# Nanobody variants against a HigA family antidote

The target was an addiction module HigA family antidote from the Telluria group.

Target sequence: MDESLEEIHPGEILFEEFMRPLAMSAQQLGDSLGLPAPTIEAFIQGQASVSEDLAQSLGAYFETSPAFWLNLQAEYDRRVAASNTAARA

Starting nanobody, numbered sequentially along the chain: DVQLVESGGGSVQAGGSLRLSCAASGKTSNIKFMGWFRQAPGKEREGVAAGILSNGATYYADSVKGRFTVSLDNAENTVYLQMNSLKPEDTALYYCAAYGYDKDATDPRDLLTYWGQGTQVTVSS

Modelled complex:
């Protein structure tokens, strides 16, 4: 159950690698993206997956590609699936 | 392949001012943000102020709003931190940071943070 330490949610990347270095709040990012702050909060807390719309918005704002965010989600999902297999369902 | 050169640290009395500067050199074309972090002994490193080079947006930690001003010189790839009304709790090692990546990056390993060596700011009461 506590094997998620190896599975880094894309929201953690957004928070730790982008928002924290910029001293940026979820409200400020939401305002910049035209998204509700609760949407940003849910994502950075690991409660929502990267949608295509979110990937496009983040990519445009931070000058990554949208694929950057979609690939982080795919990798997270793959690691979670692998971790569940190792832990024996 | 990016070097950050910091200057401006030192000792001042409470209420004083200091101005830090940090110049980036090398392969700077991929740098997207520049800013300042600080770490006091026994504390976690915290973001202080930063700016996005492409649009000039700036962000500040609540503890420094109204006292510190970050400014960016895109032509010189330089970030400044004007620190006014300094308090003893501002005492810390201040790091310049630059955050770089190719716009087509698809892997978090391609996100690079570059750090200066740090400059000490000491505020005595």
């Amino acid at each position: 159950m506590d094997e998620s330490l190896e599975e880094i949610h894309p929201g953690e990347i957004l928070f730790e690698e982008f928002m924290r270095p910029l001293a940026m709040s979820a409200q400020q990012l939401g305002d910049s993206l035209g998204l509700p702050a609760p949407t940003i909060e849910a994502f950075i807390q690991g409660q929502a997956s990267v949608s295509e719309d979110l990937a496009q918005s983040l990519g445009a704002y931070f000058e990554t590609s949208p694929a950057f965010w979609l690939n982080l989600q795919a990798e997270y999902d793959r690691r979670v699936a692998a971790s569940n297999t190792a832990a024996r369902a | 392949d990016v070097q950050l050169v910091e200057s401006g640290g030192g000792s001042v009395q409470a209420g004083g001012s200091l101005r830090l500067s940090c110049a980036a050199s090398g392969k700077t074309s991929n740098i997207k943000f520049m800013g300042w972090f600080r770490q006091a002994p026994g504390k976690e490193r915290e973001g202080v102020a930063a700016g996005i080079l492409s649009n000039g947006a700036t962000y500040y930690a609540d503890s420094v709003k109204g006292r510190f001003t970050v400014s960016l010189d895109n032509a010189e790839n330089t970030v400044y931190l004007q620190m006014n009304s300094l308090k003893p709790e501002d005492t810390a090692l201040y790091y310049c940071a630059a955050y770089g990546y190719d716009k087509d990056a698809t892997d978090p390993r391609d996100l690079l943070t570059y750090w200066g060596q740090g400059t000490q700011v000491t505020v005595s009461s």

Every structure and binding outcome described here was predicted by computation, and none was measured.

## The aromatic contacts of CDR3 and CDR2

The first variant made Y101->N in the binder's CDR3. The tyrosine had packed against target F18, F62 and T64 and hydrogen-bonded to the F62 backbone. Computed binding went down, so the starting design remained the template, the best design so far. No reliable pose emerged, perhaps because asparagine is too short and polar to cover the target's phenylalanines.

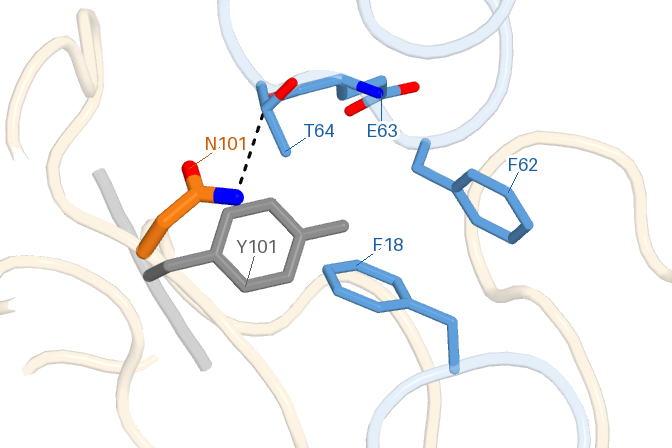
Y101->N, with the old side chain in gray, the new one in orange and target F18, F62, E63 and T64 in blue. Here and below, any dashes link polar atoms that lie close in one sampled model; the text follows the consensus of the predictions, so the two can differ.

N55->S in CDR2 was paired with L111->Y in CDR3. Binder N55 had only grazed target Y61, while L111 had rested on target F18 and F68. The predicted loss was large. The binder could not be placed with confidence; tyrosine may have crowded the leucine's site, though the replacements were not tested separately.

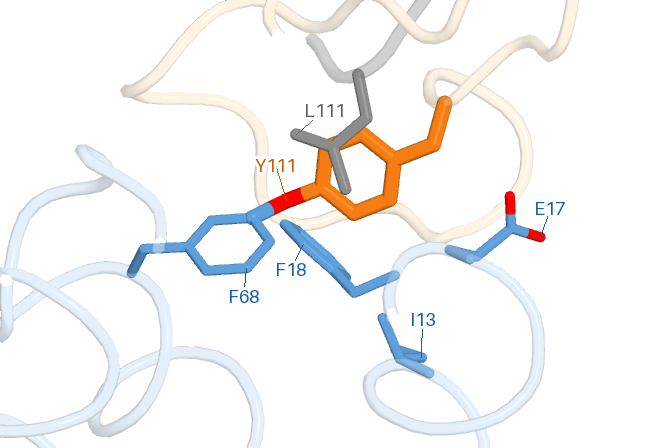
L111->Y near target I13, E17, F18 and F68.

Y59->L in CDR2 came with D104->F in CDR3. Binder Y59 had lain across target L22, A23, M24 and Q28 and hydrogen-bonded to target Y61; D104 had just reached target S65. Computed binding dropped sharply. Without a dependable pose, the loss of the broad tyrosine ring was only one possible cause.

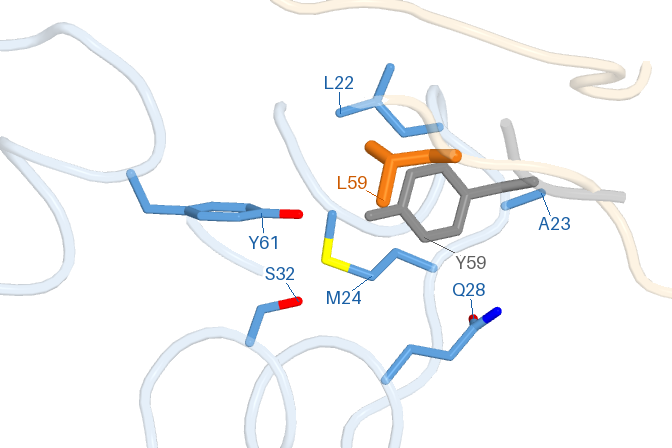
Y59->L among target L22, A23, M24, Q28 and Y61.

Y59->M altered the same tyrosine, alongside K32->L in CDR1, where the lysine had formed a salt bridge with target E63. The pair was expected to reduce affinity. The pose was uncertain, but leucine cannot pair with a charge and methionine has neither ring nor hydroxyl, so either could have contributed.

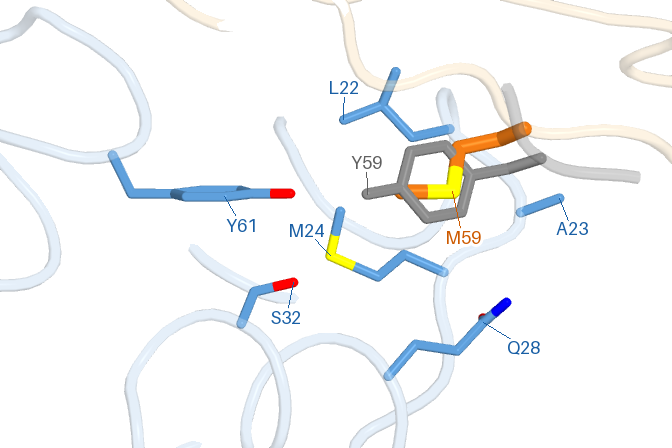
Y59->M beside target L22, M24, Q28 and Y61.

## CDR3 and the surface around target F68

A105->V changed a CDR3 alanine whose backbone had hydrogen-bonded to target S65. The modelled interface improved, and this variant became the template. Valine kept that bond, added one between its backbone and that of S65, and packed against target T64 and F68. Its branched side chain probably covered nonpolar surface beyond alanine's reach.

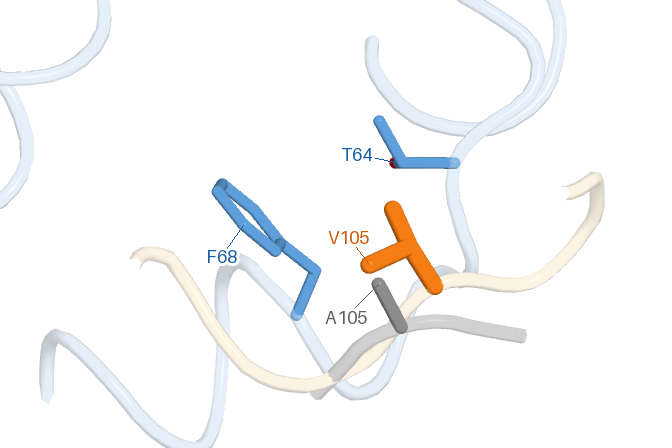
A105->V next to target T64 and F68.

P108->I and T113->D were made together in CDR3. The proline had contacted target F68 and L72, whereas the threonine had no lasting contact. Computed binding went up, and both replacements were carried forward. Isoleucine retained the proline's partners and also reached target I13, while D113 made no steady contact. Binder T106 gained a backbone hydrogen bond to target N71, and binder L111 lost its packing against target E17. Fuller hydrophobic coverage was a plausible reason, although the gain belonged to the pair.

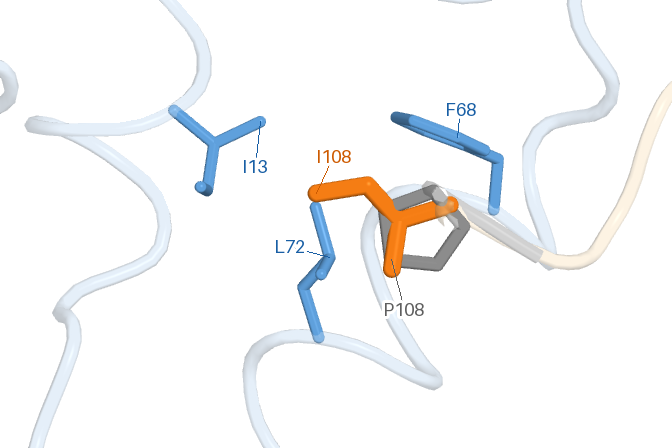
P108->I facing target I13, F68 and L72.

## The hydrophobic surfaces near target F18, L22 and L72

F33->E in CDR1 was combined with K103->L in CDR3. Binder F33 had sat against target F18 and L22, and K103 had brushed target E63. The combination was expected to hurt greatly. It gave no trustworthy pose, possibly because burying a carboxylate against hydrophobic residues is costly.

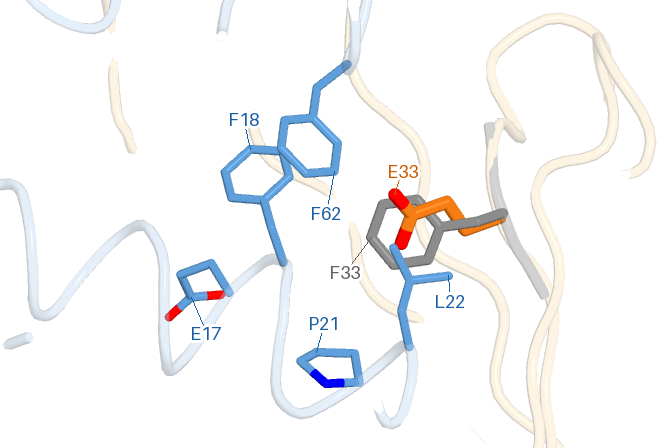
F33->E, laid onto the earlier design's pose, near target F18, P21, L22 and F62.

A57->T changed a CDR2 residue in faint contact with target Y61, and I108->T changed the isoleucine lying on target I13, F68 and L72. The modelled interface deteriorated markedly. Both threonines kept the old partners. Binder T106 lost its bond to target N71, and binder Y99 left target P21 to pack and hydrogen-bond with target E17. The contacts alone did not explain so large a loss, though a smaller, polar residue at 108 may have suited the hydrophobic patch poorly.

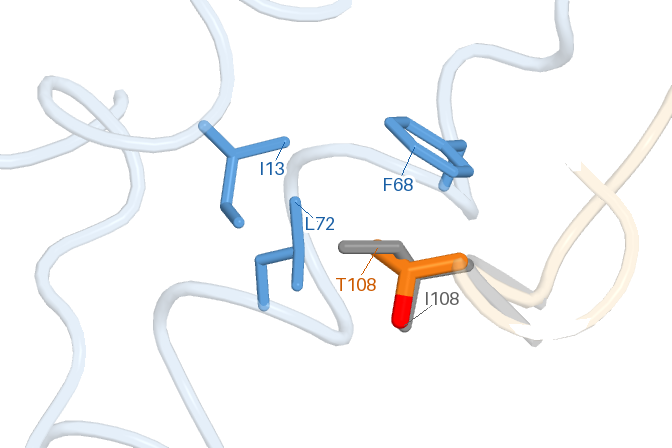
I108->T beside target I13, F68 and L72.

A50->S in CDR2 accompanied Y101->D. The alanine had touched target L22, and in this template the tyrosine had packed against target F18 and T64 while bonding to the target's F62 backbone. Computed binding fell steeply. No convincing pose was found; both replacements put more polar groups at nonpolar contacts, a likely burden.

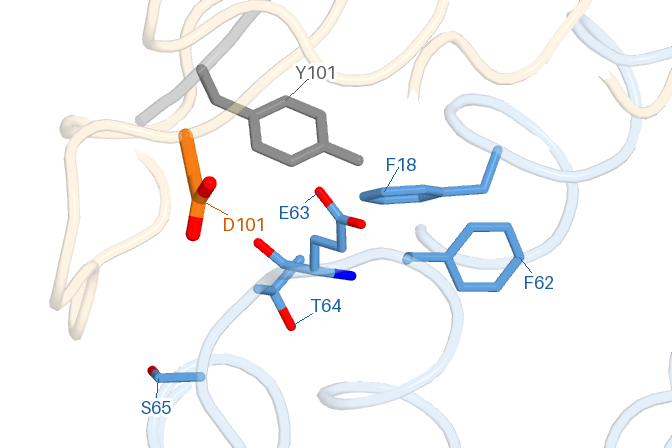
Y101->D near target F18, F62, E63, T64 and S65.

Y101->R alone replaced the same ring and its hydrogen-bonding hydroxyl. The result was a large predicted loss. Arginine packed against target E17 and F18, forming a salt bridge with E17 and a hydrogen bond to its backbone. Binder L111 also met E17, and binder D113 came near that like charge. Binder D104 and V105 lost their backbone-to-backbone bonds with target E63 and S65, and V105 came off target T64. The salt bridge apparently could not make up for loosening this stretch of CDR3.

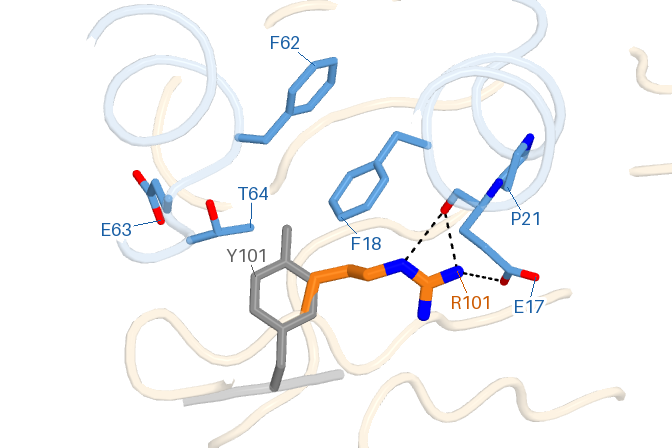
Y101->R among target E17, F18, F62, E63 and T64.

Y59->H was tried with L111->S. The tyrosine had contacted target L22, M24 and Q28 and bonded to target Y61; the leucine had covered target F18 and F68. The variant was expected to reduce affinity severely. Its placement was unresolved, but smaller, more polar residues probably weakened packing at one or both sites.

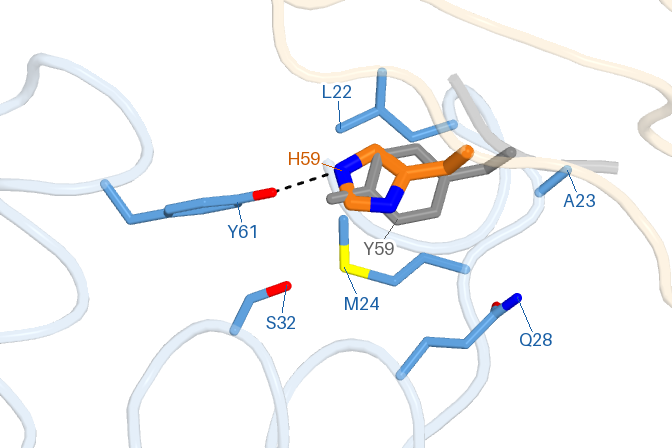
Y59->H next to target L22, M24, Q28 and Y61.

## The base and middle of CDR3

Y99->T and L112->K changed opposite ends of CDR3. Binder Y99 had leaned on target P21, and L112 had no persistent target contact. Together they gave a predicted gain and entered the template. Threonine only skimmed target E17 and P21, and lysine made no steady contact. However, binder F33 now packed against target P21, and binder framework residue F37 against target R20. A smaller residue at 99 may have let this target helix settle closer, even though binder D113 now lay near the like charge of target E17.

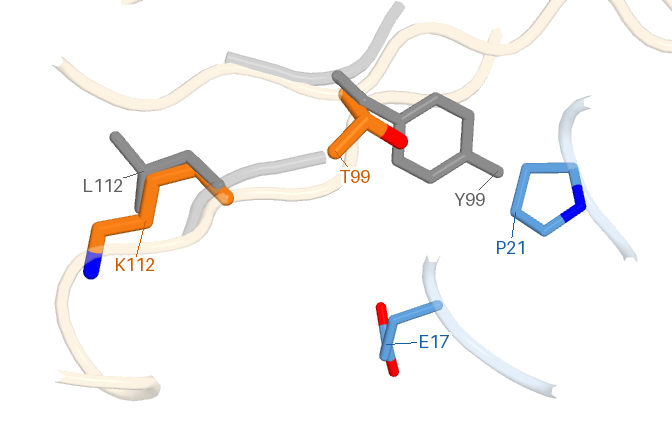
Y99->T and L112->K, with target E17 and P21.

T99->Y restored tyrosine at that light contact, while T106->V changed the residue whose backbone bonded to target N71. Computed binding went down. Tyrosine returned to target P21, binder F37 lost target R20, and binder D113 moved away from target E17. Valine lacked the bond and only grazed target S65, A67, F68 and N71. Renewed bulk at 99 or the missing bond could have been responsible.

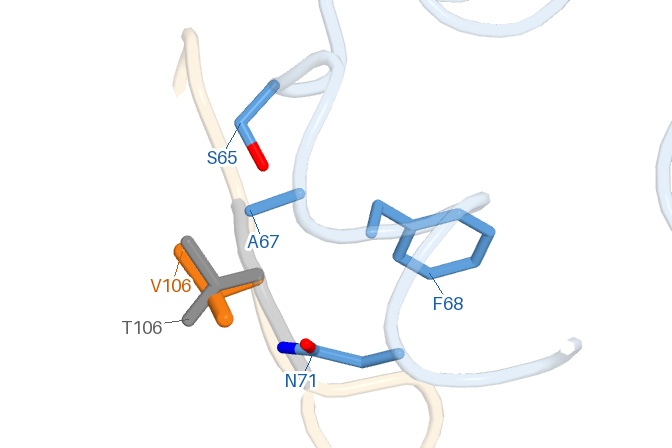
T106->V near target S65, A67, F68 and N71.

V105->A shortened the side chain that had packed against target T64 and F68. It was expected to hurt, and the template kept valine. Alanine preserved the backbone hydrogen bonds to target S65 but lost the packing, while binder T106 picked up target A67. This suggested that valine's benefit came from its side chain.

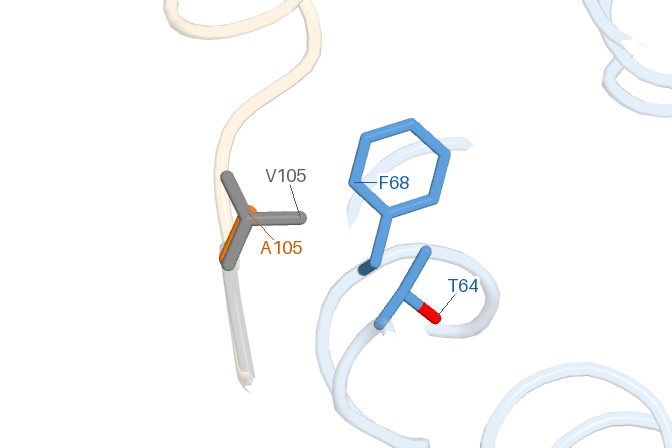
V105->A beside target T64 and F68.

## The binder's ring contacts and their partners

Y59->F was combined with T106->V. The tyrosine had packed against target M24 and Q28 and bonded to target Y61, and the threonine's backbone had bonded to target N71. Computed binding was essentially unchanged, and the template stayed as it was. Phenylalanine lost the bond but contacted target L22, M24 and Q28, and this time valine kept the N71 bond. The ring at 59 therefore seemed more important than its hydroxyl. Tolerance of V106 here also pointed to Y99 as the likelier cause of the loss when those two were paired.

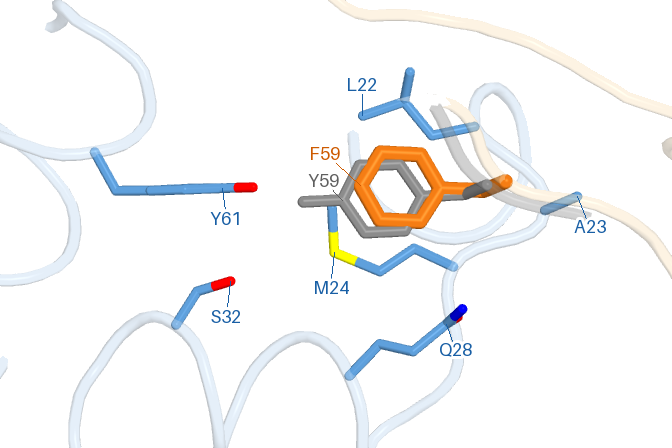
Y59->F among target L22, M24, Q28 and Y61.

F33->R came with L111->Y. The phenylalanine had lain against target F18, P21 and L22, and the leucine against target E17 and F18. The modelled interface deteriorated badly. No pose was credible, which would fit a charge on hydrophobic surface, excess bulk at 111, or both.

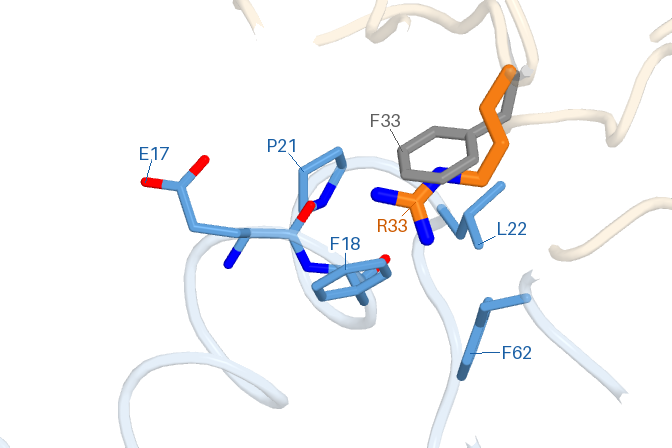
F33->R, laid onto the earlier design's pose, with target E17, F18, P21 and L22.

Y59->L was paired with D113->Y. The tyrosine had engaged target M24, Q28 and Y61, and the aspartate had sat near the negatively charged target E17. A large predicted loss followed. The new Y113 packed against target E17 and hydrogen-bonded to its side chain and backbone, but L59 reached only target L22 and M24. Binder F33 lost target P21, while target R20 lost both its packing with binder F37 and its hydrogen bond with the backbone of binder R45. Those losses seemed to outweigh relief of the charge repulsion.

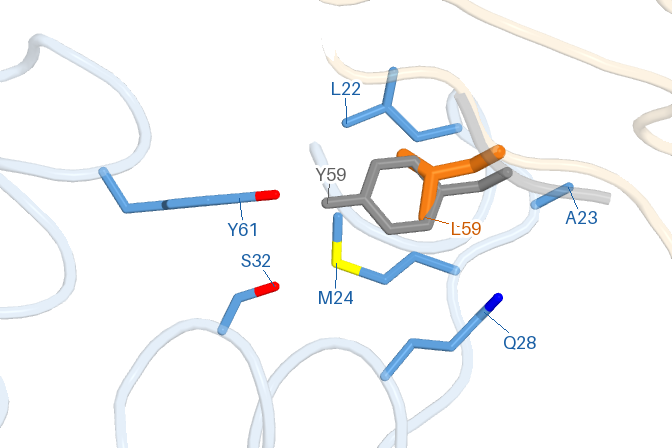
Y59->L near target L22, M24, Q28 and Y61.

Y101->N was tried again, now in a template whose tyrosine packed against target F18 and T64 and bonded to the target's F62 backbone. The replacement was expected to reduce affinity greatly. As before, the binder's position could not be settled, and the short amide was probably a poor substitute for a ring against target F18.

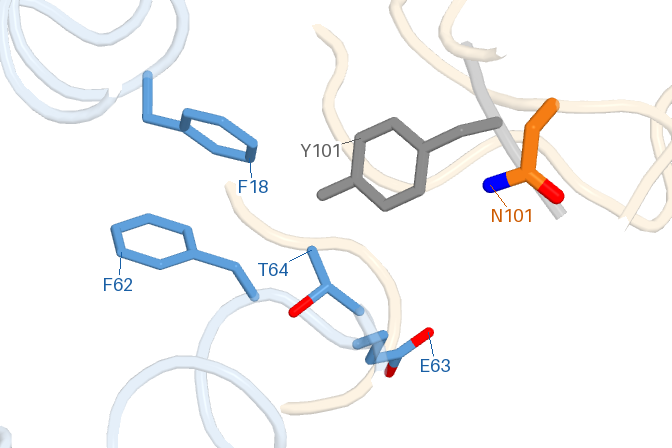
Y101->N beside target F18, F62, E63 and T64.

A50->R and Y101->W enlarged the alanine on target L22 and the tyrosine contacting target F18, F62 and T64. Computed binding went far down. Arginine packed against target P21 and L22 and bonded to the P21 backbone. Tryptophan covered target F18, F62 and T64, bonding to the backbone of target E63 instead of F62. Binder F33 traded target P21 for F62, and binder F37 and R45 again lost target R20. Added bulk at either site may have shifted the binder off that helix.

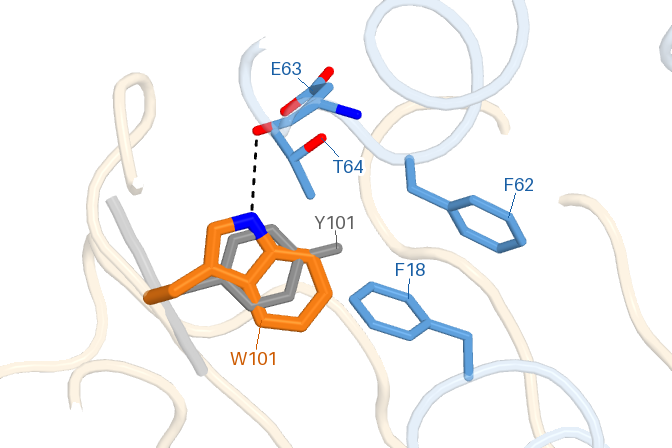
Y101->W facing target F18, F62, E63 and T64.

## The whole interface

The best design carried Y99->T, A105->V, P108->I, L112->K and T113->D, all in CDR3, and its predicted binding was far better than that of the starting nanobody.

Final sequence: DVQLVESGGGSVQAGGSLRLSCAASGKTSNIKFMGWFRQAPGKEREGVAAGILSNGATYYADSVKGRFTVSLDNAENTVYLQMNSLKPEDTALYYCAATGYDKDVTDIRDLKDYWGQGTQVTVSS

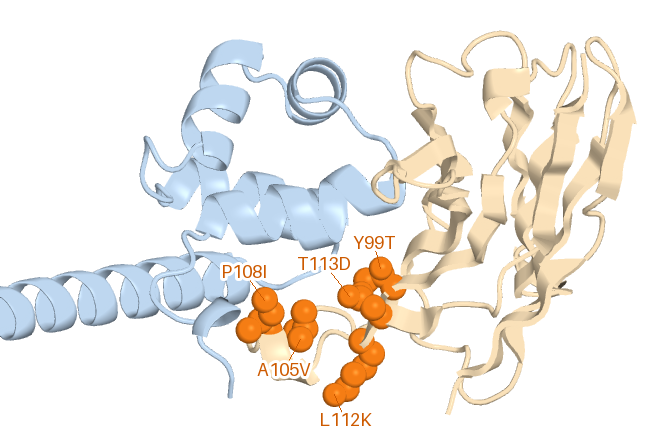
The final complex, with the target in pale blue, the binder in pale orange and the side chains that differ from the start as orange spheres.

The predictions favored a binder that covered the target's hydrophobic surface with closely fitting side chains. That meant phenylalanine at 33, tyrosine at 101 and leucine at 111 around target F18, and tyrosine or phenylalanine at 59 beside target M24 and Q28. Around target F68, they favored valine at 105, the only gain isolated to a single replacement, and probably isoleucine at 108. Small residues at 50 and 99 appeared to leave room for contacts with target R20 and P21. The best design also kept the salt bridge from binder K32 to target E63 and the CDR3 backbone bonds to target E63, S65 and N71.

The predictions disfavored asparagine or arginine at 101 and, on the weaker evidence of paired replacements, charge at 33, leucine, methionine or histidine at 59, small polar residues at 108 or 111, and extra bulk at 50 or 111. New hydrogen bonds to target E17 did not rescue variants that gave up contacts elsewhere.